The target was large ribosomal subunit protein bL21 from Spirochaetota: MKAIIEDRSRQYTVAIGDTLAIDRIEGLEEGKEVTFDNVMMITNDKNETKFGAPFVAGSSVIGKVVNNSIRDPKIIVFKFKRRKGYKRTKGHKQERTLIKIESIKA

The starting binder was a nanobody (VHH): QVQLVESGGGLVQAGGSLRLSCAASRSDVSFNKMGWYRQAPGKQRELVADIFKSGVIVYADSVKGRFTIARDNAKNTAYLQMNSLKPEDTAVYYCNAKEYGYYAPPLWGQGTQVTVSS

Folding the sequences together gives this model.
């Protein structure tokens, strides 16, 4: 089963067991269960698809916050490439919220 | 000066439903999150539900599957649909909102009474 959720004008295709990375949500604690109600589409295991207008009524995606305090791992690449001036051009790192997808309710 | 105004409380029989609304007095203030807390007599105020501006939601375990929170960012309004109400849900329900910033103080409404009779 897969779903497409919307978060802050971005769409994400998710399945149970995925780790979703989204732009950081201030004030969201690690270990908390979270709900996404903005579900645009659900495809079941028989490839039958429900589309929302814009959201599928009564549906949700449930996840657990894995991490809410750490920058994108691309910071590590910075250490191996500093001779190419990446430090001067990499002033911007996106902070992320990582969410493990635990269930999809159709 | 921003104020939060709750409405929709009242008396209802067990198994019934109520819908709470919380409207901010100004639409030009942007809240990181809005939500409800509740306080029964002799107990501490506890979270019921929070909804972030992004639409991400946190529910208390005691209300999952029964309560649904939604928010209209354009109206600076949050809604709490409370279904399958139990006597244990009897409390004063307080709207809460917080602007962005770790140190931004939370705003609280005056509260609305919800009473669930058997």
């Amino acid at each position: 089963m897969k779903a497409i959720i919307e978060d802050r004008s971005r769409q994400y295709t998710v399945a149970i067991g995925d780790t979703l990375a989204i732009d950081r949500i201030e004030g969201l604690e690690e270990g908390k269960e979270v709900t996404f109600d903005n579900v645009m589409m659900i495809t079941n295991d028989k490839n039958e698809t429900k589309f929302g207008a814009p959201f599928v009524a009564g549906s949700s995606v449930i996840g657990k916050v894995v991490n809410n305090s750490i920058r994108d791992p691309k910071i590590i690449v910075f250490k191996f490439k500093r001779r190419k001036g990446y430090k001067r051009t990499k002033g911007h790192k996106q902070e992320r919220t990582l969410i493990k997808i635990e269930s999809i309710k159709a | 000066q921003v104020q939060l105004v709750e409405s929709g409380g009242g008396l209802v029989q067990a198994g019934g439903s109520l819908r709470l609304s919380c409207a901010a007095s100004r639409s030009d203030v942007s809240f990181n999150k809005m939500g409800w807390y509740r306080q029964a007599p002799g107990k501490q105020r506890e979270l019921v539900a929070d909804i972030f501006k992004s639409g991400v939601i946190v529910y208390a375990d005691s209300v999952k599957g029964r309560f649904t929170i939604a928010r209209d960012n354009a109206k600076n309004t949050a809604y709490l649909q409370m279904n399958s109400l139990k006597p244990e849900d009897t409390a004063v329900y307080y709207c809460n909102a917080k602007e962005y910033g770790y140190y931004a103080p939370p705003l609280w409404g005056q509260g609305t009474q919800v009473t669930v009779s058997s």

The site comprised target strand residues D7 and K32 through F36, and loop residues R8, I25 through L28, D37 and N38. The nanobody began with CDR2 against the hydrophobic part, CDR1 and CDR3 at target E26, and framework K64 paired with target E33. Numbering is sequential along each chain. All structures and binding changes here were computed by structure prediction, not measured.

## Trial 1: G101R

G101R in CDR3 greatly reduced predicted binding. The glycine backbone had hydrogen-bonded to target E26, and with arginine the model could not place the binder reliably. Although its charge complements glutamate, arginine may have crowded the loop or disfavored a conformation open to glycine.

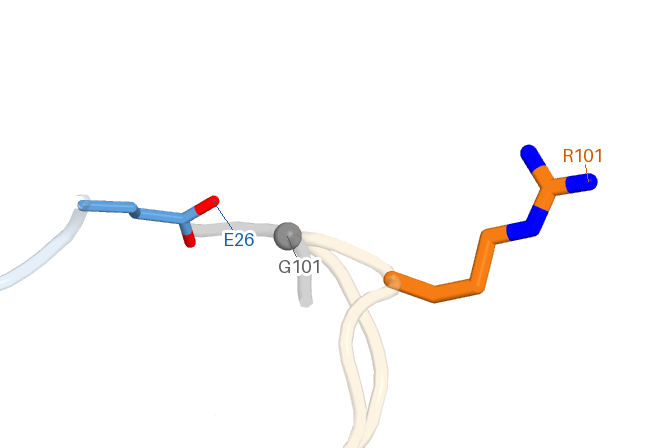
G101R overlaid on the parent's pose near target E26, with the old side chain gray, the new one orange and target residues blue. Throughout, dashed lines are the polar contacts of just the one model drawn; the description keeps to bonds found in a majority of the models.

## Trial 2: Y102L

With Y102L in CDR3, predicted binding was essentially unchanged, and the parent stayed. Tyrosine had made a backbone hydrogen bond to target E26, whereas leucine only grazed that residue, suggesting the bond contributed little.

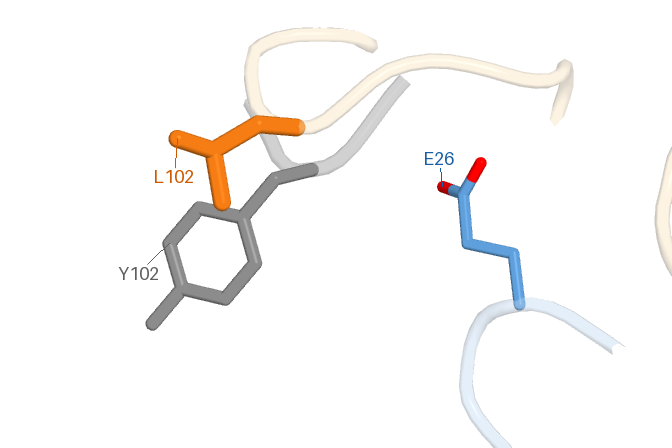
Y102L beside target E26.

## Trial 3: S54G

S54G in CDR2 increased predicted affinity and became the parent. Serine had hydrogen-bonded to target D7 and rested against R8; glycine merely brushed E6, D7, R8 and N38. The contacts alone did not explain the gain, but extra room or backbone freedom may have outweighed the lost bond.

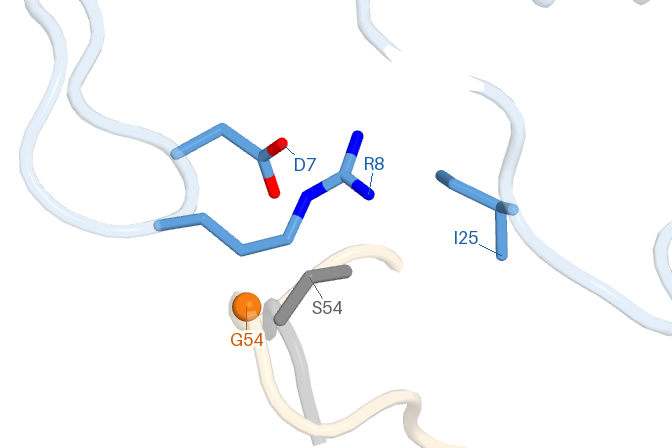
S54G with target D7, R8 and I25.

## Trial 4: N32D, F52V, G101S

Together, N32D, F52V and G101S, one in each CDR, sharply reduced predicted binding. No dependable pose emerged. In the parent, N32 had bonded to the backbone of target E26, F52 had covered I25, G27 and L28, and G101 had also bonded to E26. Added negative charge, lost hydrophobic surface or a stiffer loop could each have contributed.

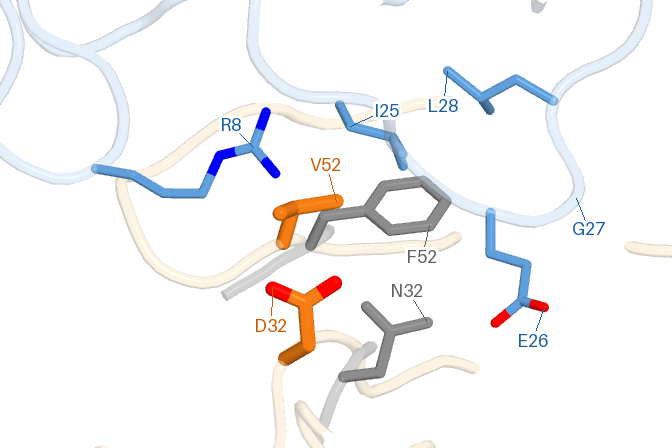
F52V and N32D with target R8 and I25 through L28.

## Trial 5: N32K, Y100S, G101K

The combination of N32K in CDR1 with Y100S and G101K in CDR3 caused a large decrease in predicted affinity. The new lysine at 32 traded a hydrogen bond to the target E26 backbone for a salt bridge with E26, but positions 100 and 101 lost their hold on that residue. So did binder K98, previously its salt-bridge partner, and Y102, while F52 left target G27. One new ion pair apparently could not offset these losses.

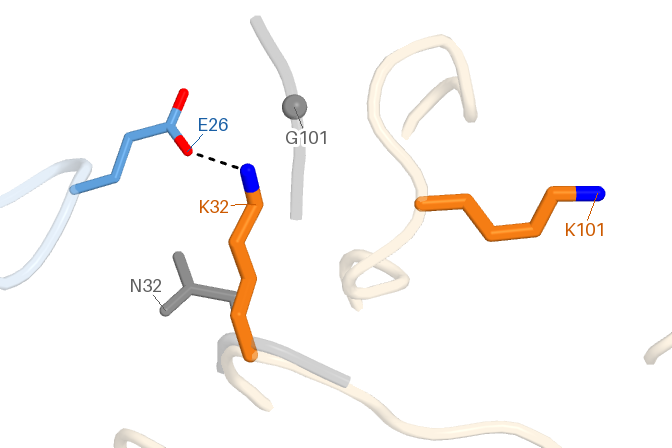
N32K and G101K near target E26.

## Trial 6: I57K

I57K in CDR2 improved predicted binding and was carried forward. Lysine preserved isoleucine's backbone-to-backbone hydrogen bond with target T35 and its packing against D37, and added a salt bridge to D37. A long side chain with a positive tip evidently suited this acidic neighbor. The gain came even though binder D61 approached the like-charged target E33 and Y102 lost its bond to E26.

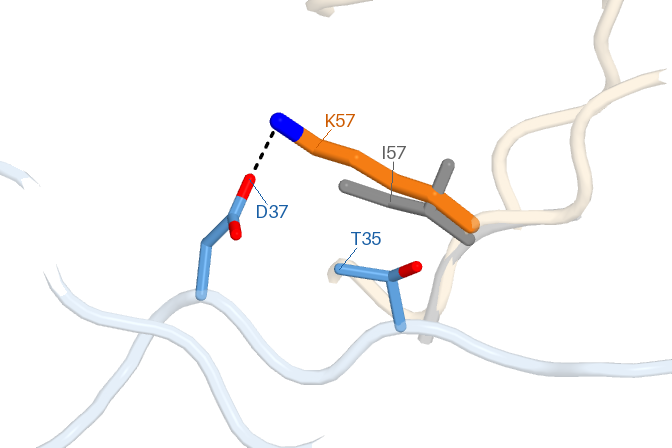
I57K with target T35 and D37.

## Trial 7: K53E

K53E reversed a charge in CDR2 and left predicted affinity about the same, so it was not adopted. Neither side chain touched the target consistently, which probably explains the tolerance.

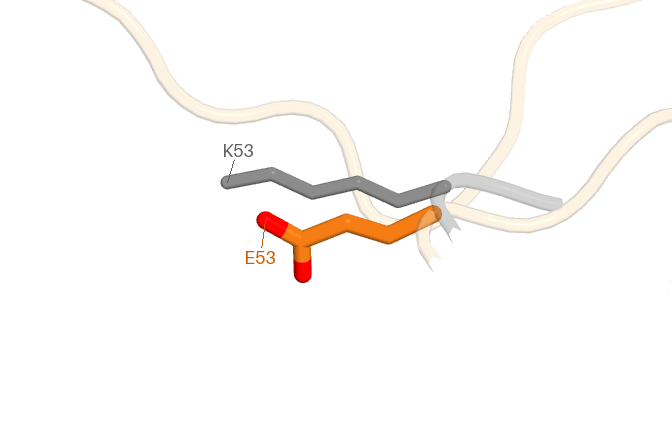
K53E, with no target residue close enough to draw.

## Trial 8: K57N

After K57N, predicted affinity decreased steeply. Asparagine kept the backbone bond to target T35, but offered D37 only a hydrogen bond in place of lysine's packing and salt bridge. Both reach and charge probably mattered. Binder D61 no longer lay near target E33, but that did not compensate.

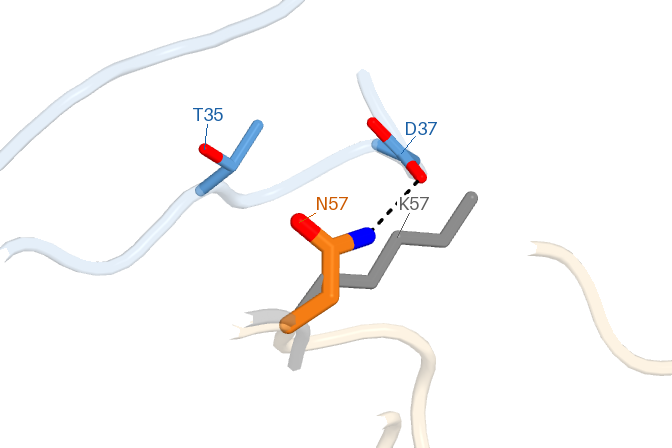
K57N with target T35 and D37.

## Trial 9: V56K

V56K in CDR2 severely reduced predicted binding, leaving the binder's placement uncertain. Valine had nestled against target I25, V34 and F36. Lysine would bring a longer, charged side chain into that nonpolar patch, where shedding its water would likely be costly.

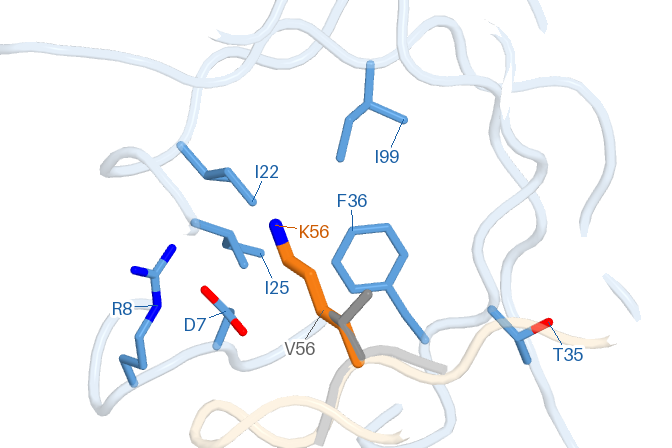
V56K overlaid on the parent's pose, among target residues including I25, T35 and F36.

## Trial 10: G54I, V56R, G101V

When G54I, V56R and G101V were combined, predicted affinity fell sharply and no reliable complex formed in the model. Branched side chains replaced the glycines beside target D7, R8 and N38 and at E26, while arginine replaced the valine on the hydrophobic patch. Trial 9 made position 56 a suspect, though the effects could not be separated.

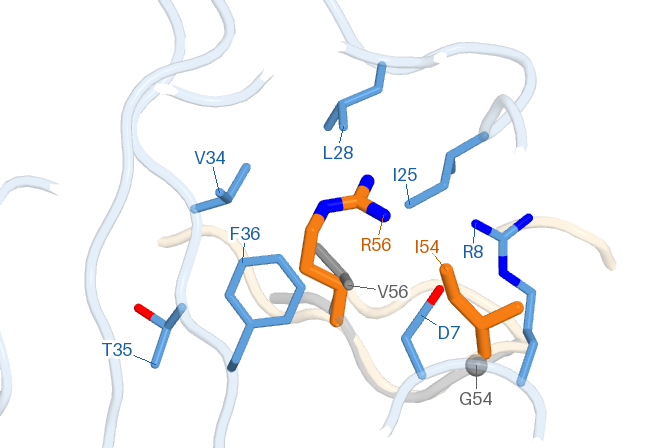
V56R and G54I overlaid on the parent's pose, near target residues including D7, R8, I25, V34 and F36.

## Trial 11: Y102D

Y102D made no appreciable difference to predicted binding and was not kept. Tyrosine by now only skimmed target E26. Aspartate put a like charge near it without evident penalty, consistent with a peripheral position.

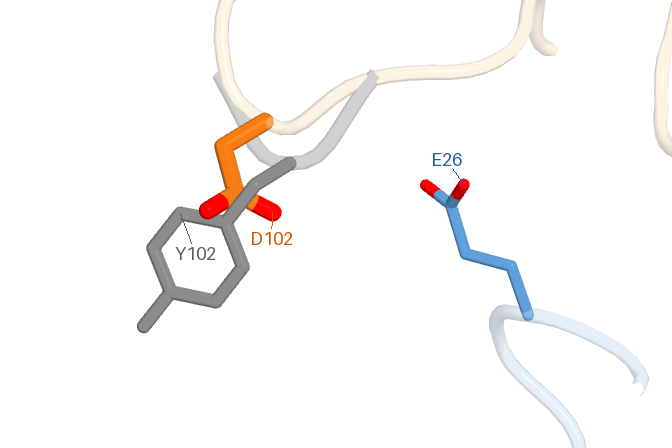
Y102D beside target E26.

## Trial 12: Y102S

Y102S reduced predicted binding. Serine gave up tyrosine's faint contact with target E26, but so small a loss hardly explained the result, given that leucine and aspartate had been tolerated. An effect on CDR3 shape was possible.

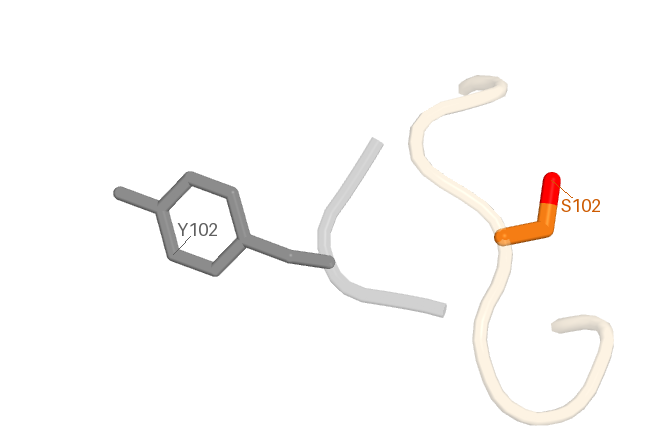
Y102S, with the parent overlaid on the new pose and no target residue close enough to draw.

## Trial 13: F52V

On its own, F52V decreased predicted affinity greatly, and the model found no convincing pose. Valine was probably too small to replace the ring spread across target I25, G27 and L28. This substitution could have been enough to account for trial 4.

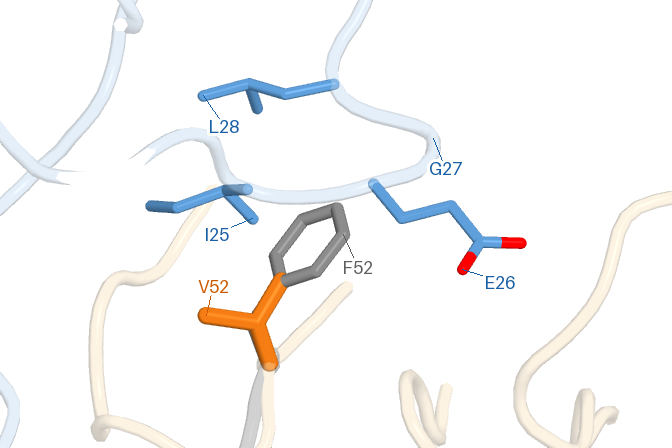
F52V overlaid on the parent's pose, with target I25 through L28.

## Trial 14: F52Y, Y100W, G101T

F52Y, Y100W and G101T together left predicted binding much reduced. Tyrosine at 52 still lay against target I25 and L28, but no longer G27. In CDR3, both the light touch of position 100 and the backbone bond of 101 to target E26 disappeared. Losing the glycine was a plausible cause, so tyrosine itself could not be judged.

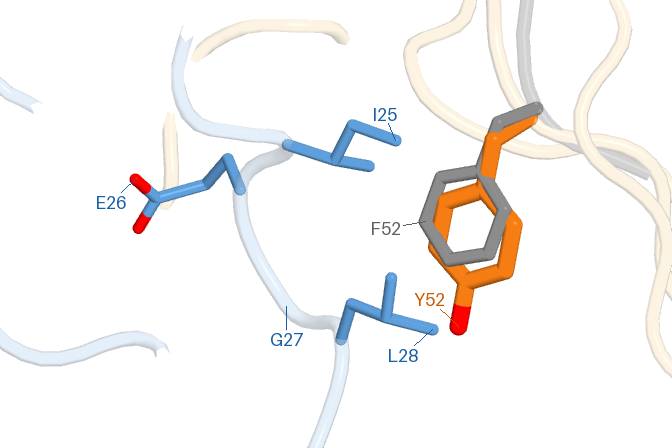
F52Y with target I25 through L28.

## Trial 15: N32H

Predicted binding with N32H in CDR1 was effectively unchanged, and the parent was retained. Histidine, also a hydrogen-bond donor, preserved the bond to the target E26 backbone and added packing on that residue. Binder Y102 regained its bond to E26 while F52 lost contact with target G27, changes that may have balanced out.

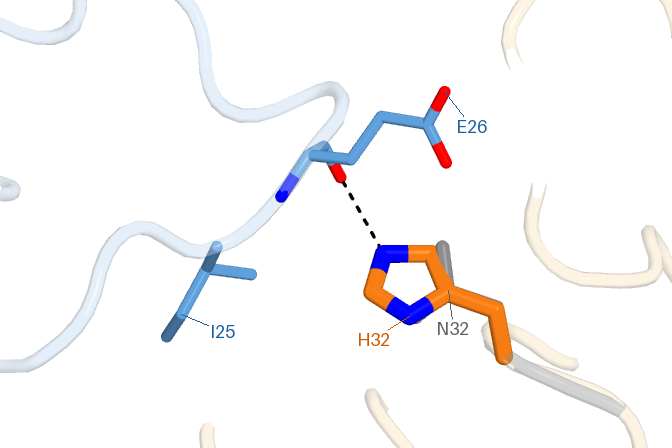
N32H with target I25 and E26, the parent overlaid on the new pose.

## Trial 16: F31I, F52W, K53E

F31I in CDR1, with F52W and K53E in CDR2, increased predicted affinity, and all three entered the parent. Tryptophan maintained the packing on target I25, G27 and L28 and added a hydrogen bond to the E26 backbone, something its indole NH can do and phenylalanine cannot. Binder D61 also ceased to crowd target E33. Positions 31 and 53 made no lasting target contact before or after, and K53E alone had been neutral. Tryptophan was thus the likeliest contributor, although it was never tested alone.

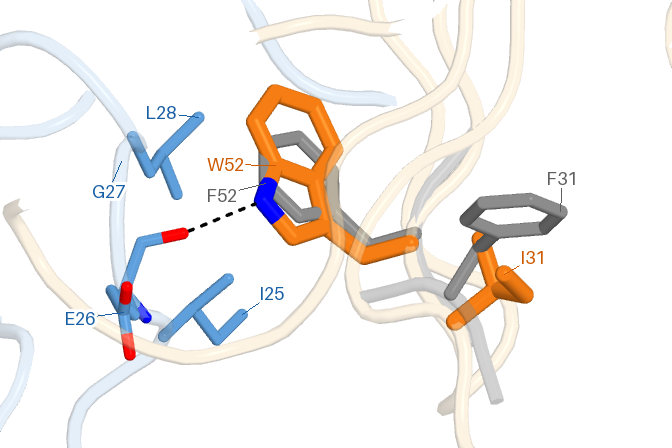
F52W and F31I with target I25 through L28.

## Trial 17: G54H

With G54H, predicted affinity decreased. Where glycine had lightly touched target D7, R8 and N38, histidine pressed against R8 and I25, and binder V58 gained contact with target V34. The extra contact did not help; as with serine, a side chain here may have hindered how CDR2 settled.

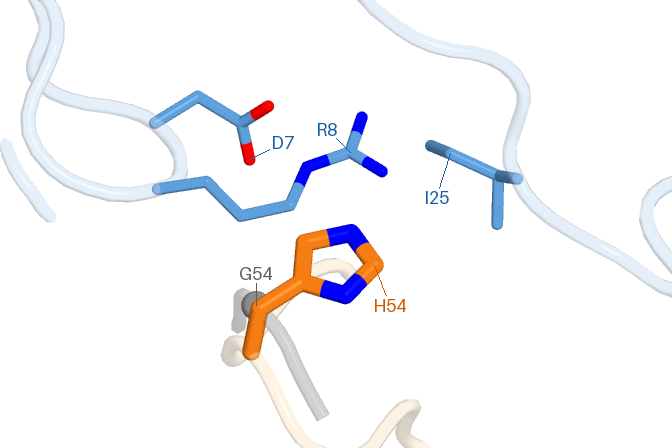
G54H with target D7, R8 and I25.

## Trial 18: G54N, V56R, V58S

G54N, V56R and V58S, all in CDR2, reduced predicted binding drastically, with no trustworthy pose. The set replaced the glycine near target R8, put charge at the I25, V34 and F36 patch, and removed the valine lying against target K32. Position 56 was again suspect, but was not isolated.

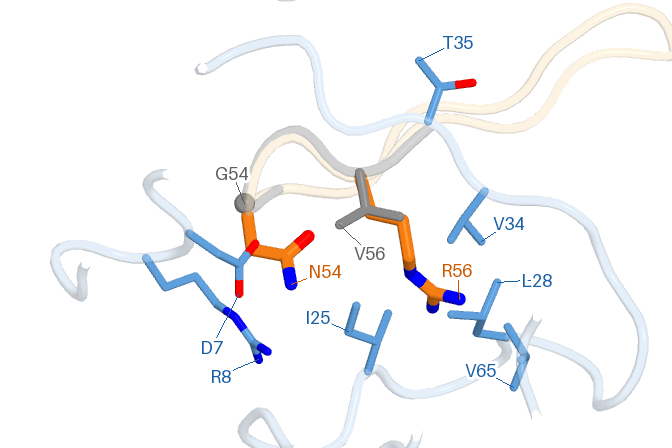
V56R and G54N overlaid on the parent's pose, near target residues including D7, R8, I25 and V34.

## The resulting design

The best design came from trial 16: QVQLVESGGGLVQAGGSLRLSCAASRSDVSINKMGWYRQAPGKQRELVADIWEGGVKVYADSVKGRFTIARDNAKNTAYLQMNSLKPEDTAVYYCNAKEYGYYAPPLWGQGTQVTVSS

It carried F31I, F52W, K53E, S54G and I57K. Its predicted binding was greatly improved over the start, and its interface was modelled with confidence.

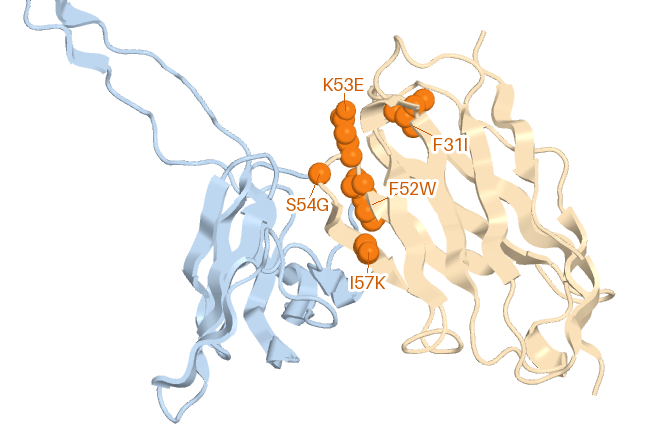
The final complex, with the target pale blue, the binder pale orange and side chains differing from the start as orange spheres.

## What this target wants

The predictions favor an interface carried mainly by CDR2: a large aromatic at binder position 52 over target I25, G27 and L28, with tryptophan also bonding to the E26 backbone; valine at 56 against I25, V34 and F36; and lysine at 57, bonding through its backbone to T35 and through its charge to D37. Glycine is preferred at 54.

Around target E26, they favor asparagine or histidine at binder 32 and glycine at 101, where every replacement, mostly tried in combination, accompanied a large predicted loss. Binder V58 against target K32 and binder K64 paired with target E33 complete the modelled interface, though neither was tested alone. Position 53 tolerates either charge, and 102 accepts leucine or aspartate better than serine.

The predictions argue against shrinking 52, placing positive charge at 56, putting a short neutral side chain at 57, or adding bulk at 54 and 101.